# Stepwise mutation of a minibinder against a Bacillota transcriptional repressor

The target was a transcriptional repressor from Bacillota.

Target sequence: MQSFSELTALLESKGIKPSLQRLLLLDYMYHCHEHPTVEKIYADLAAQGHALSKATVYNALTLFVQKGILRIVHLDNSEARYDILTNDHGHFVCECCGAIYDEPVDFDQLNLQFPEAGSIRQRDIFYRGVCKRCKDKG

Starting minibinder sequence: MSERDARRIERLERAQERPTDPLFEATRRGVERAERSGGDAPRRIAAILRRAFARLLRINRGFFRRIRRVRRRAARQ

Backbone model:
Amino acid sequence: MQSFSELTALLESKGIKPSLQRLLLLDYMYHCHEHPTVEKIYADLAAQGHALSKATVYNALTLFVQKGILRIVHLDNSEARYDILTNDHGHFVCECCGAIYDEPVDFDQLNLQFPEAGSIRQRDIFYRGVCKRCKDKG
Amino acid sequence: MSERDARRIERLERAQERPTDPLFEATRRGVERAERSGGDAPRRIAAILRRAFARLLRINRGFFRRIRRVRRRAARQ
């Protein structure tokens, strides 16, 4: 776990009022190496003995996305998946099985110029297709 | 479930967050004091956090019980 003080400072730096529930969720996300849904996060925290409501989990995740702590990595089904926002990975999404794979990306070599942009908050790279497992089943 | 019951559950779920503000502030003050005092600060901080999360669990379980009562009543209609 990153320290209580480090997570508190991160939330404050993003303009988010800290709370124990928000720290708990943030700590979970930093130790999660998957792209969880709200349901998965809720179930995992409950298994750890934490009694957060789904609404509390959903509202915190929504706020974290809005403030640039998390990103949504899968948008074309009924359930959003969440990941810590970084500028060093892209994502491959299998449209057949829904698996998501991370791949390192050097965003500096892709630094495009957008004359209309006043500021850039976030850069995302998504590839969509069919993974090897799903293609080999064919 | 009726629309009234659904709104009542939603209000309870949102209200769940309010009692945790003073708990967080007390926890932060305790951690800051432990960091300033020296000695075995990590062990003291772990104890503070254990108590804080135990209190948080009791708060949340209270709201869960209230929400379950609304759901049980709605199911008996």

All structures and binding outcomes described here were predicted computationally rather than measured.

## 1. Phe24Ser

The first step introduced Phe24Ser into helix 2 of the binder, and the variant ranked far lower than its parent, the starting design. The phenylalanine had rested against target residues Phe4, Pro18, Ser19, Leu20 and Leu23, whereas the serine variant could not be placed reliably on the target. A small hydroxyl side chain presumably left this largely nonpolar patch uncovered, and the mutation was discarded.

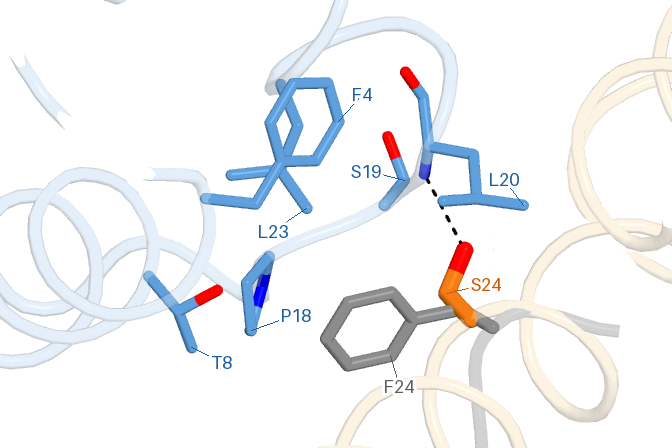
Phe24Ser beside target Phe4, Pro18, Ser19, Leu20 and Leu23, with the old side chain in gray, the new one in orange and target residues in blue. In every panel, a dashed line is a polar contact in that particular model; the text goes by what most predictions agree on, which may be fewer bonds.

## 2. Asp21Lys

Asp21Lys, in the loop between binder helices 1 and 2, was strongly disfavored by the calculation. The aspartate had formed a salt bridge with target Lys17, and no dependable binding mode emerged after its replacement. Reversing the charge probably turned an attraction into a repulsion. Asp21 was retained.

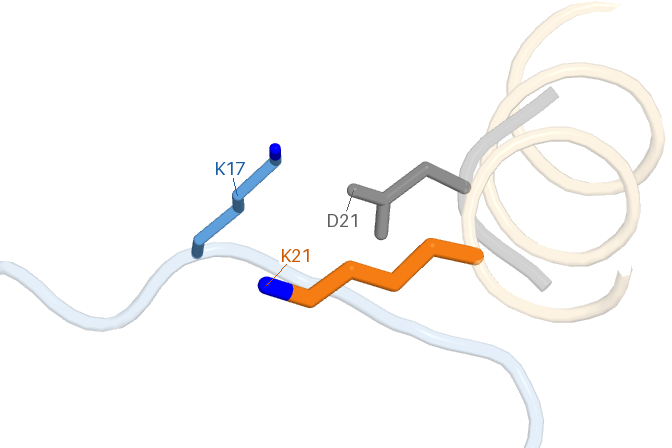
Asp21Lys near target Lys17, with the variant superimposed on the parent's pose.

## 3. Ala52Gly

With Ala52Gly in binder helix 3, the ranking was essentially unchanged, and the parent was kept. Alanine and glycine alike only grazed target Leu20. Binder Phe24 lost its contact with that leucine, but the alanine's methyl group appeared to matter little overall.

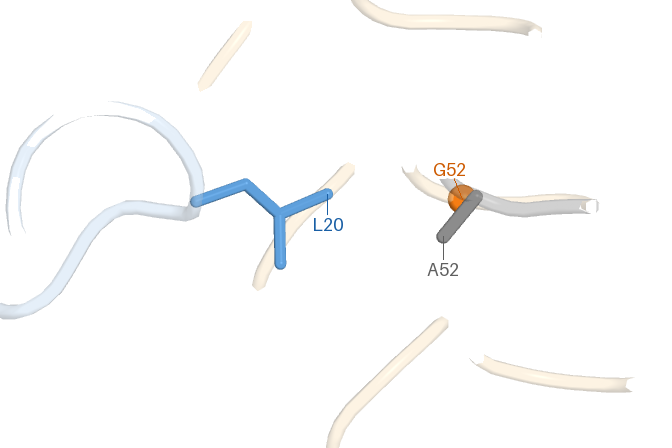
Ala52Gly next to target Leu20.

## 4. Glu17Gln

The Glu17Gln variant, altered in binder helix 1, ranked lower and was set aside. Both side chains made only marginal contact with target Gln21 and Thr56, so the contacts did not explain the decline. Because glutamine is similar in size to glutamate but neutral, the loss of negative charge may have been responsible.

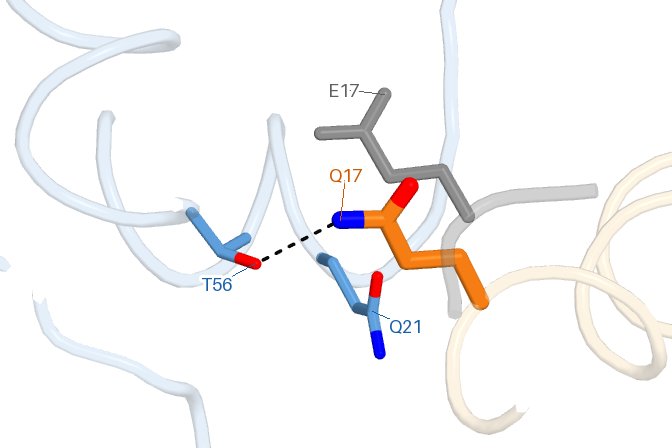
Glu17Gln with target Gln21 and Thr56.

## 5. Val31Asn

On introducing Val31Asn into binder helix 2, the modelled interface deteriorated sharply. Valine had lain against the ring of target Phe4, and with asparagine the complex had no well-defined arrangement. A polar amide was probably a poor partner for that aromatic surface, and valine stayed in place.

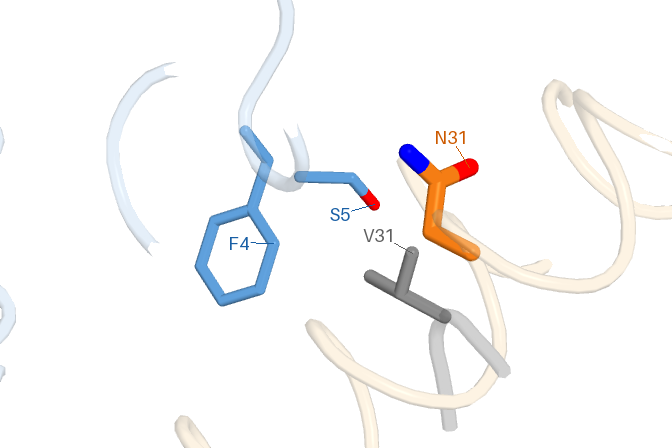
Val31Asn near target Phe4 and Ser5, with the variant overlaid on the parent's pose.

## 6. Glu17Asp

Glu17Asp, in binder helix 1, ranked level with the parent and was not adopted. Aspartate brushed target Gln21 and Thr56 as lightly as glutamate had. Taken with Glu17Gln, this suggested that negative charge mattered more here than side-chain length.

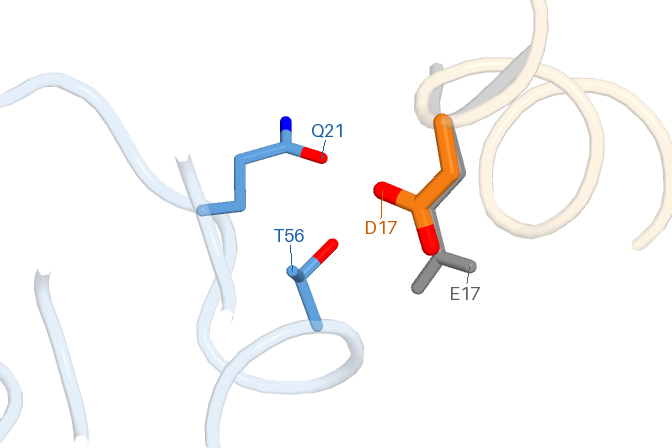
Glu17Asp with target Gln21 and Thr56.

## 7. Phe64Met

Phe64Met, in binder helix 3, ranked higher and became the new parent. Phenylalanine had contacted Ala51 in a target loop; methionine preserved that contact and also reached target Ser53. Elsewhere, binder Gln16 gained a backbone hydrogen bond to target Gln21 and a hydrogen bond to target Thr56, while binder Leu57 settled against target His50. The flexible methionine may have followed the loop more closely than a rigid ring could, allowing neighboring parts of the binder to engage.

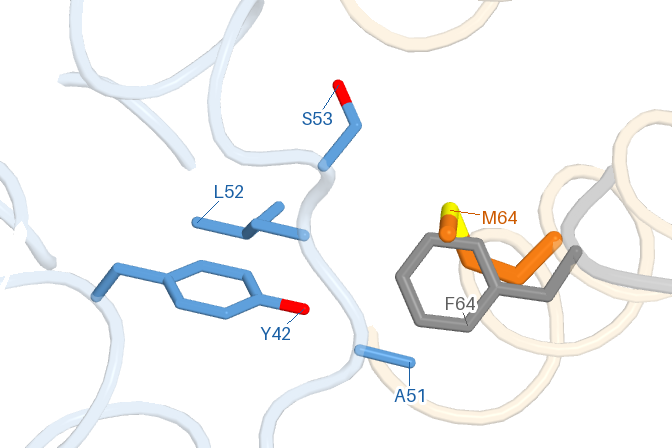
Phe64Met among target Tyr42, Ala51, Leu52 and Ser53.

## 8. Arg72Glu

The calculation was indifferent to Arg72Glu, near the end of binder helix 3, and the Phe64Met parent stood. Neither residue maintained contact with the target, which probably explained why even a charge reversal was tolerated.

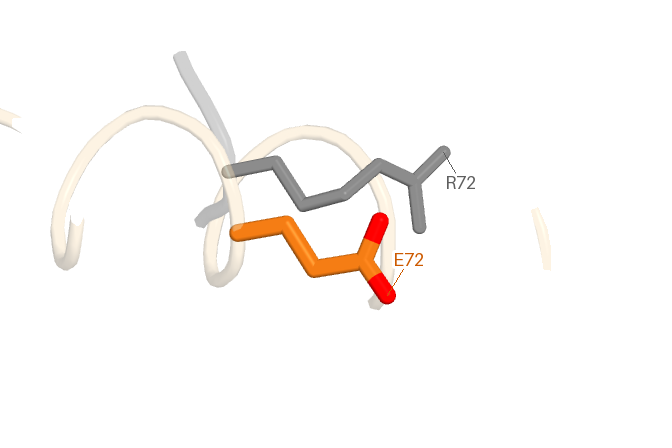
Arg72Glu, with no target residue near enough to be drawn.

## 9. Phe24Trp

Phe24Trp, in binder helix 2, was disfavored. In this parent, phenylalanine touched target Thr8 as well as Phe4, Pro18, Ser19, Leu20 and Leu23. Tryptophan kept only Thr8, Pro18 and Ser19, giving up the most hydrophobic partners. Binder Arg28 also lost its contact with target Phe4 and its salt bridge to target Glu12. The larger indole seemed unable to sit where the phenyl ring had, and it was not carried forward.

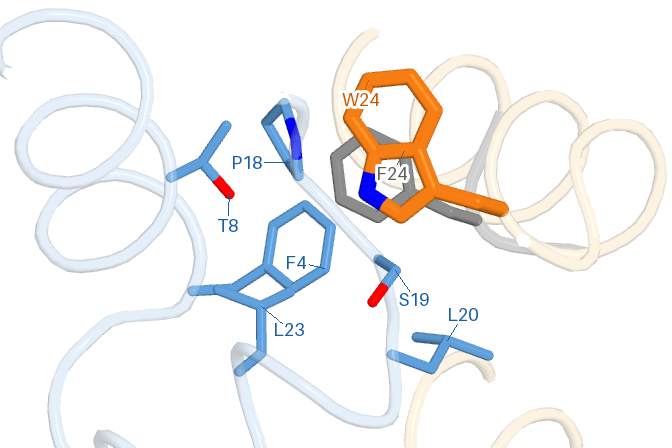
Phe24Trp with target Phe4, Thr8, Pro18, Ser19, Leu20 and Leu23.

## 10. Gln16His

Gln16His, in binder helix 1, left the ranking about where it was, so the parent was unchanged. Glutamine had hydrogen-bonded with target Gln21, Thr56 and the backbone of Ala51, whereas histidine merely skimmed Gln21. Binder Glu13 also lost contact with target Ser53, but binder Asn60 gained a hydrogen bond to the Ala51 backbone. That bond may have compensated, or the glutamine's bonds may have contributed little, as is common where water competes for polar groups.

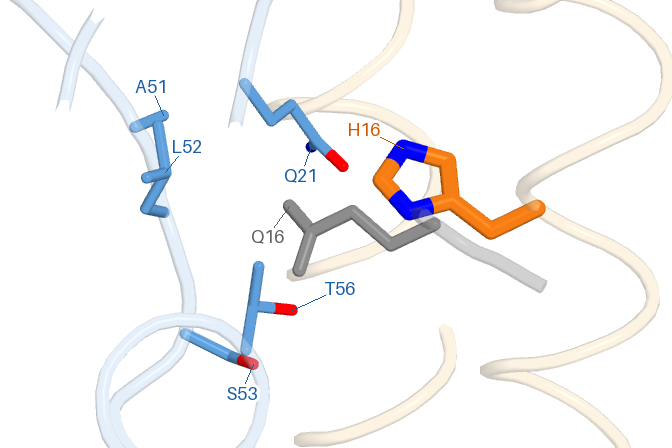
Gln16His near target Gln21, Ala51, Leu52, Ser53 and Thr56.

## 11. Glu17Arg

Glu17Arg, also in binder helix 1, ranked far lower and was rejected. In this parent the glutamate lay against target Thr56, while the arginine variant yielded no trustworthy placement. Across the substitutions at this position, an acid was tolerated, a neutral amide was disfavored and a base was strongly disfavored. This order pointed to an electrostatic preference, although no salt bridge accounted for it.

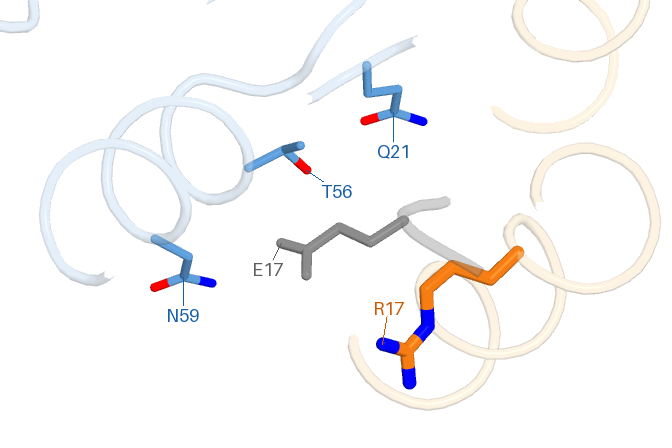
Glu17Arg near target Gln21, Thr56 and Asn59, with the variant superimposed on the parent's pose.

## 12. Phe24Leu

With Phe24Leu in binder helix 2, the modelled interface deteriorated severely, and phenylalanine was again retained. Its contacts with target Phe4, Thr8, Pro18, Ser19, Leu20 and Leu23 gave way to a complex of uncertain geometry. Hydrophobicity alone thus appeared insufficient, perhaps because leucine lacks the reach and flat face of an aromatic ring.

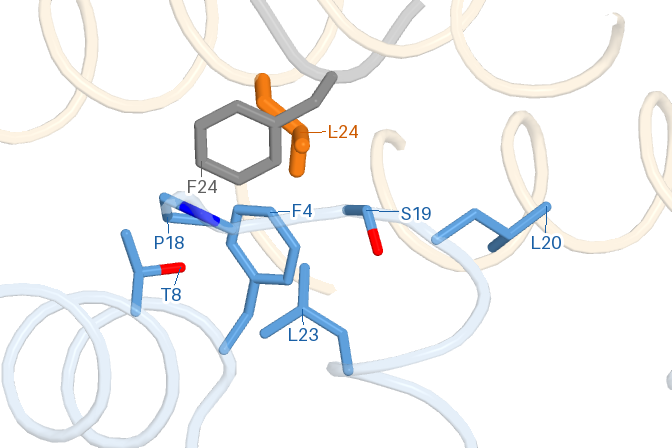
Phe24Leu beside target Phe4, Thr8, Pro18, Ser19, Leu20 and Leu23.

## 13. Leu57Asp

Leu57Asp, in binder helix 3, was favored by the calculation and joined Phe64Met in the parent. Leucine had simply leaned on target Gly49 and His50. Aspartate remained against His50 and formed hydrogen bonds to it and to the backbone of target Ala51. Binder Phe53 also gained contact with His50, and binder Asn60 bonded to the Ala51 backbone, although binder Glu13 and Met64 lost touch with target Ser53. A loop presenting a histidine and accessible backbone groups plausibly suited a carboxylate, which can accept hydrogen bonds that a leucine side chain cannot.

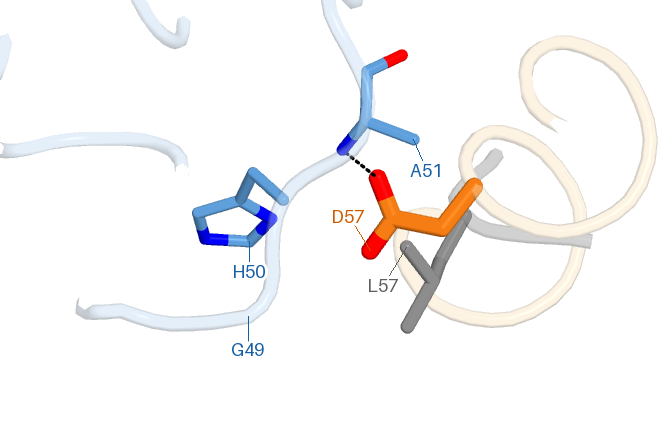
Leu57Asp with target Gly49, His50 and Ala51.

## 14. Leu56Gln

The neighboring helix 3 mutation, Leu56Gln, ranked on a par with the new parent and was not taken up. Glutamine met target Leu20 and Gln21 just as leucine had. This partly polar site seemed to accept a medium-sized side chain of either character.

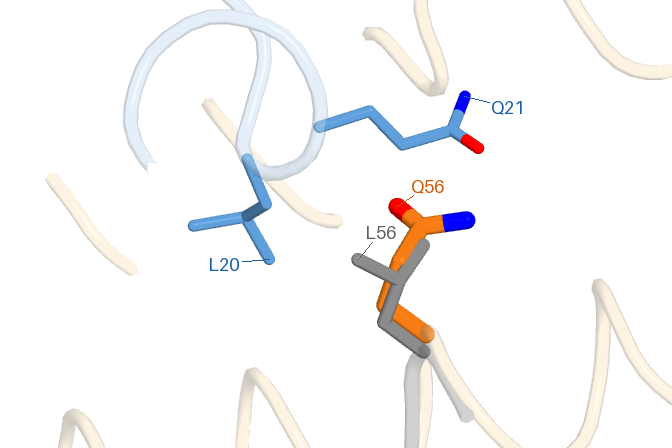
Leu56Gln beside target Leu20 and Gln21.

## 15. Phe24Tyr

Phe24Tyr, in binder helix 2, was neither favored nor disfavored, and the parent was kept. Tyrosine reproduced the phenylalanine's contacts with target Phe4, Pro18, Ser19, Leu20 and Leu23, though the salt bridge between binder Arg28 and target Glu12 disappeared. Compared with serine, leucine and tryptophan, this result suggested that the site was best matched by a single six-membered aromatic ring.

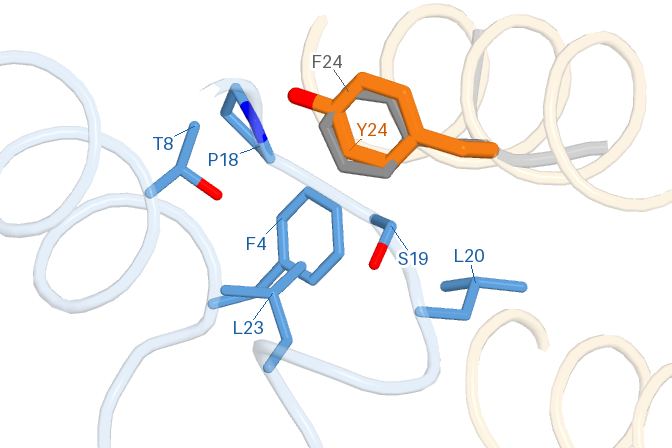
Phe24Tyr among target Phe4, Thr8, Pro18, Ser19, Leu20 and Leu23.

## 16. Thr27Phe

The variant carrying Thr27Phe in binder helix 2 ranked far lower and was dropped. Threonine had contacted target Phe4, and phenylalanine extended to target Leu20 and Leu23 as well. Binder Ala52 gained contact with Leu20, while binder Arg28 lost its contact with Phe4. These changes did not readily explain so large a decline. One possibility is that the added ring crowded a patch already occupied by binder Phe24, so that broader contact came with a poorer fit.

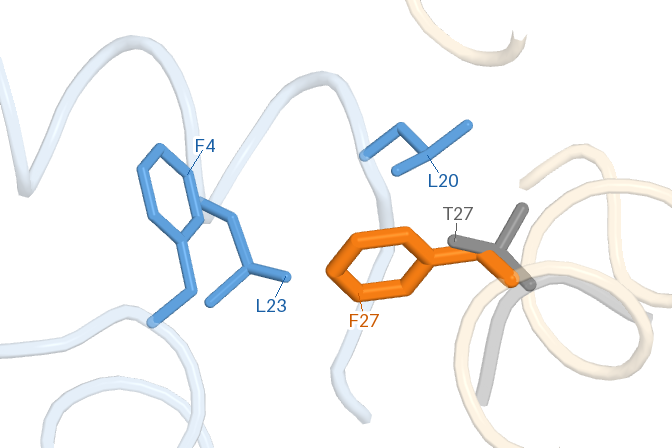
Thr27Phe with target Phe4, Leu20 and Leu23.

## 17. Phe53Asp

Phe53Asp, in binder helix 3, was heavily disfavored and was not kept. Phenylalanine had covered target Leu20, Leu24 and His50, but aspartate made no persistent contact. The binder shifted on the target, and its Asp57 and Asn60 lost their hydrogen bonds to the backbone of target Ala51. Unlike position 57, this position faced leucines, against which burying a charge was probably costly.

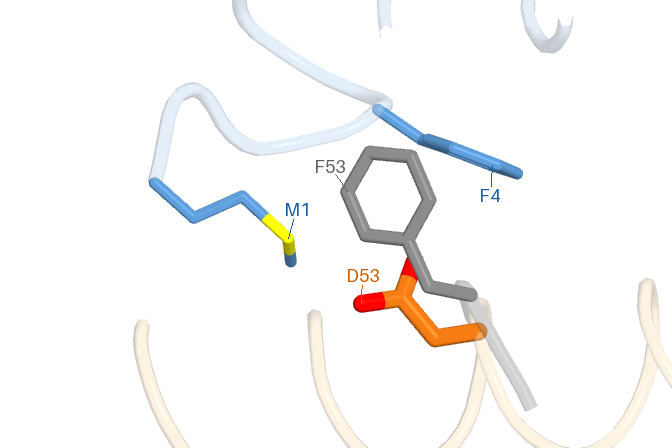
Phe53Asp with target Met1 and Phe4, the parent binder being overlaid on the new pose.

## The final design and the target's preferences

The best design combined Phe64Met with Leu57Asp. It ranked far higher than the starting design, and its interface was predicted with confidence.

Final sequence: MSERDARRIERLERAQERPTDPLFEATRRGVERAERSGGDAPRRIAAILRRAFARLDRINRGFMRRIRRVRRRAARQ

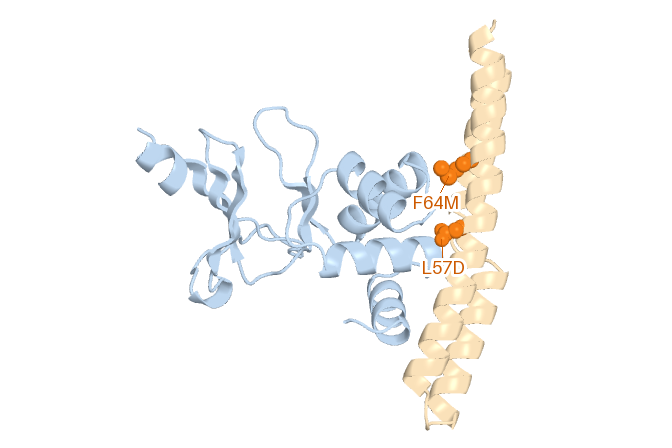
The final complex, with the target in pale blue, the binder in pale orange and the side chains that differ from the start as orange spheres.

The predictions favored a binder that covered the hydrophobic surface around target Phe4, Leu20, Leu23 and Leu24 with closely fitting side chains. Binder position 24 called for phenylalanine or tyrosine, with tryptophan disfavored and leucine or serine much more so. Binder Val31 and Phe53 appeared to need nonpolar character, and Thr27 a modest size, although each was tested with only one replacement. Binder Leu23 and Leu49 also lined this surface but were never mutated.

At the target loop spanning Gly49 to Ser53, the calculation favored a hydrogen-bonding aspartate at binder position 57 and a flexible methionine at 64, with binder Asn60 and Arg61 bonding to the loop's backbone in the final model. It also favored acidic residues at binder positions 17 and 21, the latter opposite target Lys17. Binder positions 16, 52, 56 and 72 tolerated the substitutions tried. For predicted binding, the changes to avoid were positive charge at 17 or 21, small polar residues at 24, 31 or 53, and excess bulk at 24 or 27.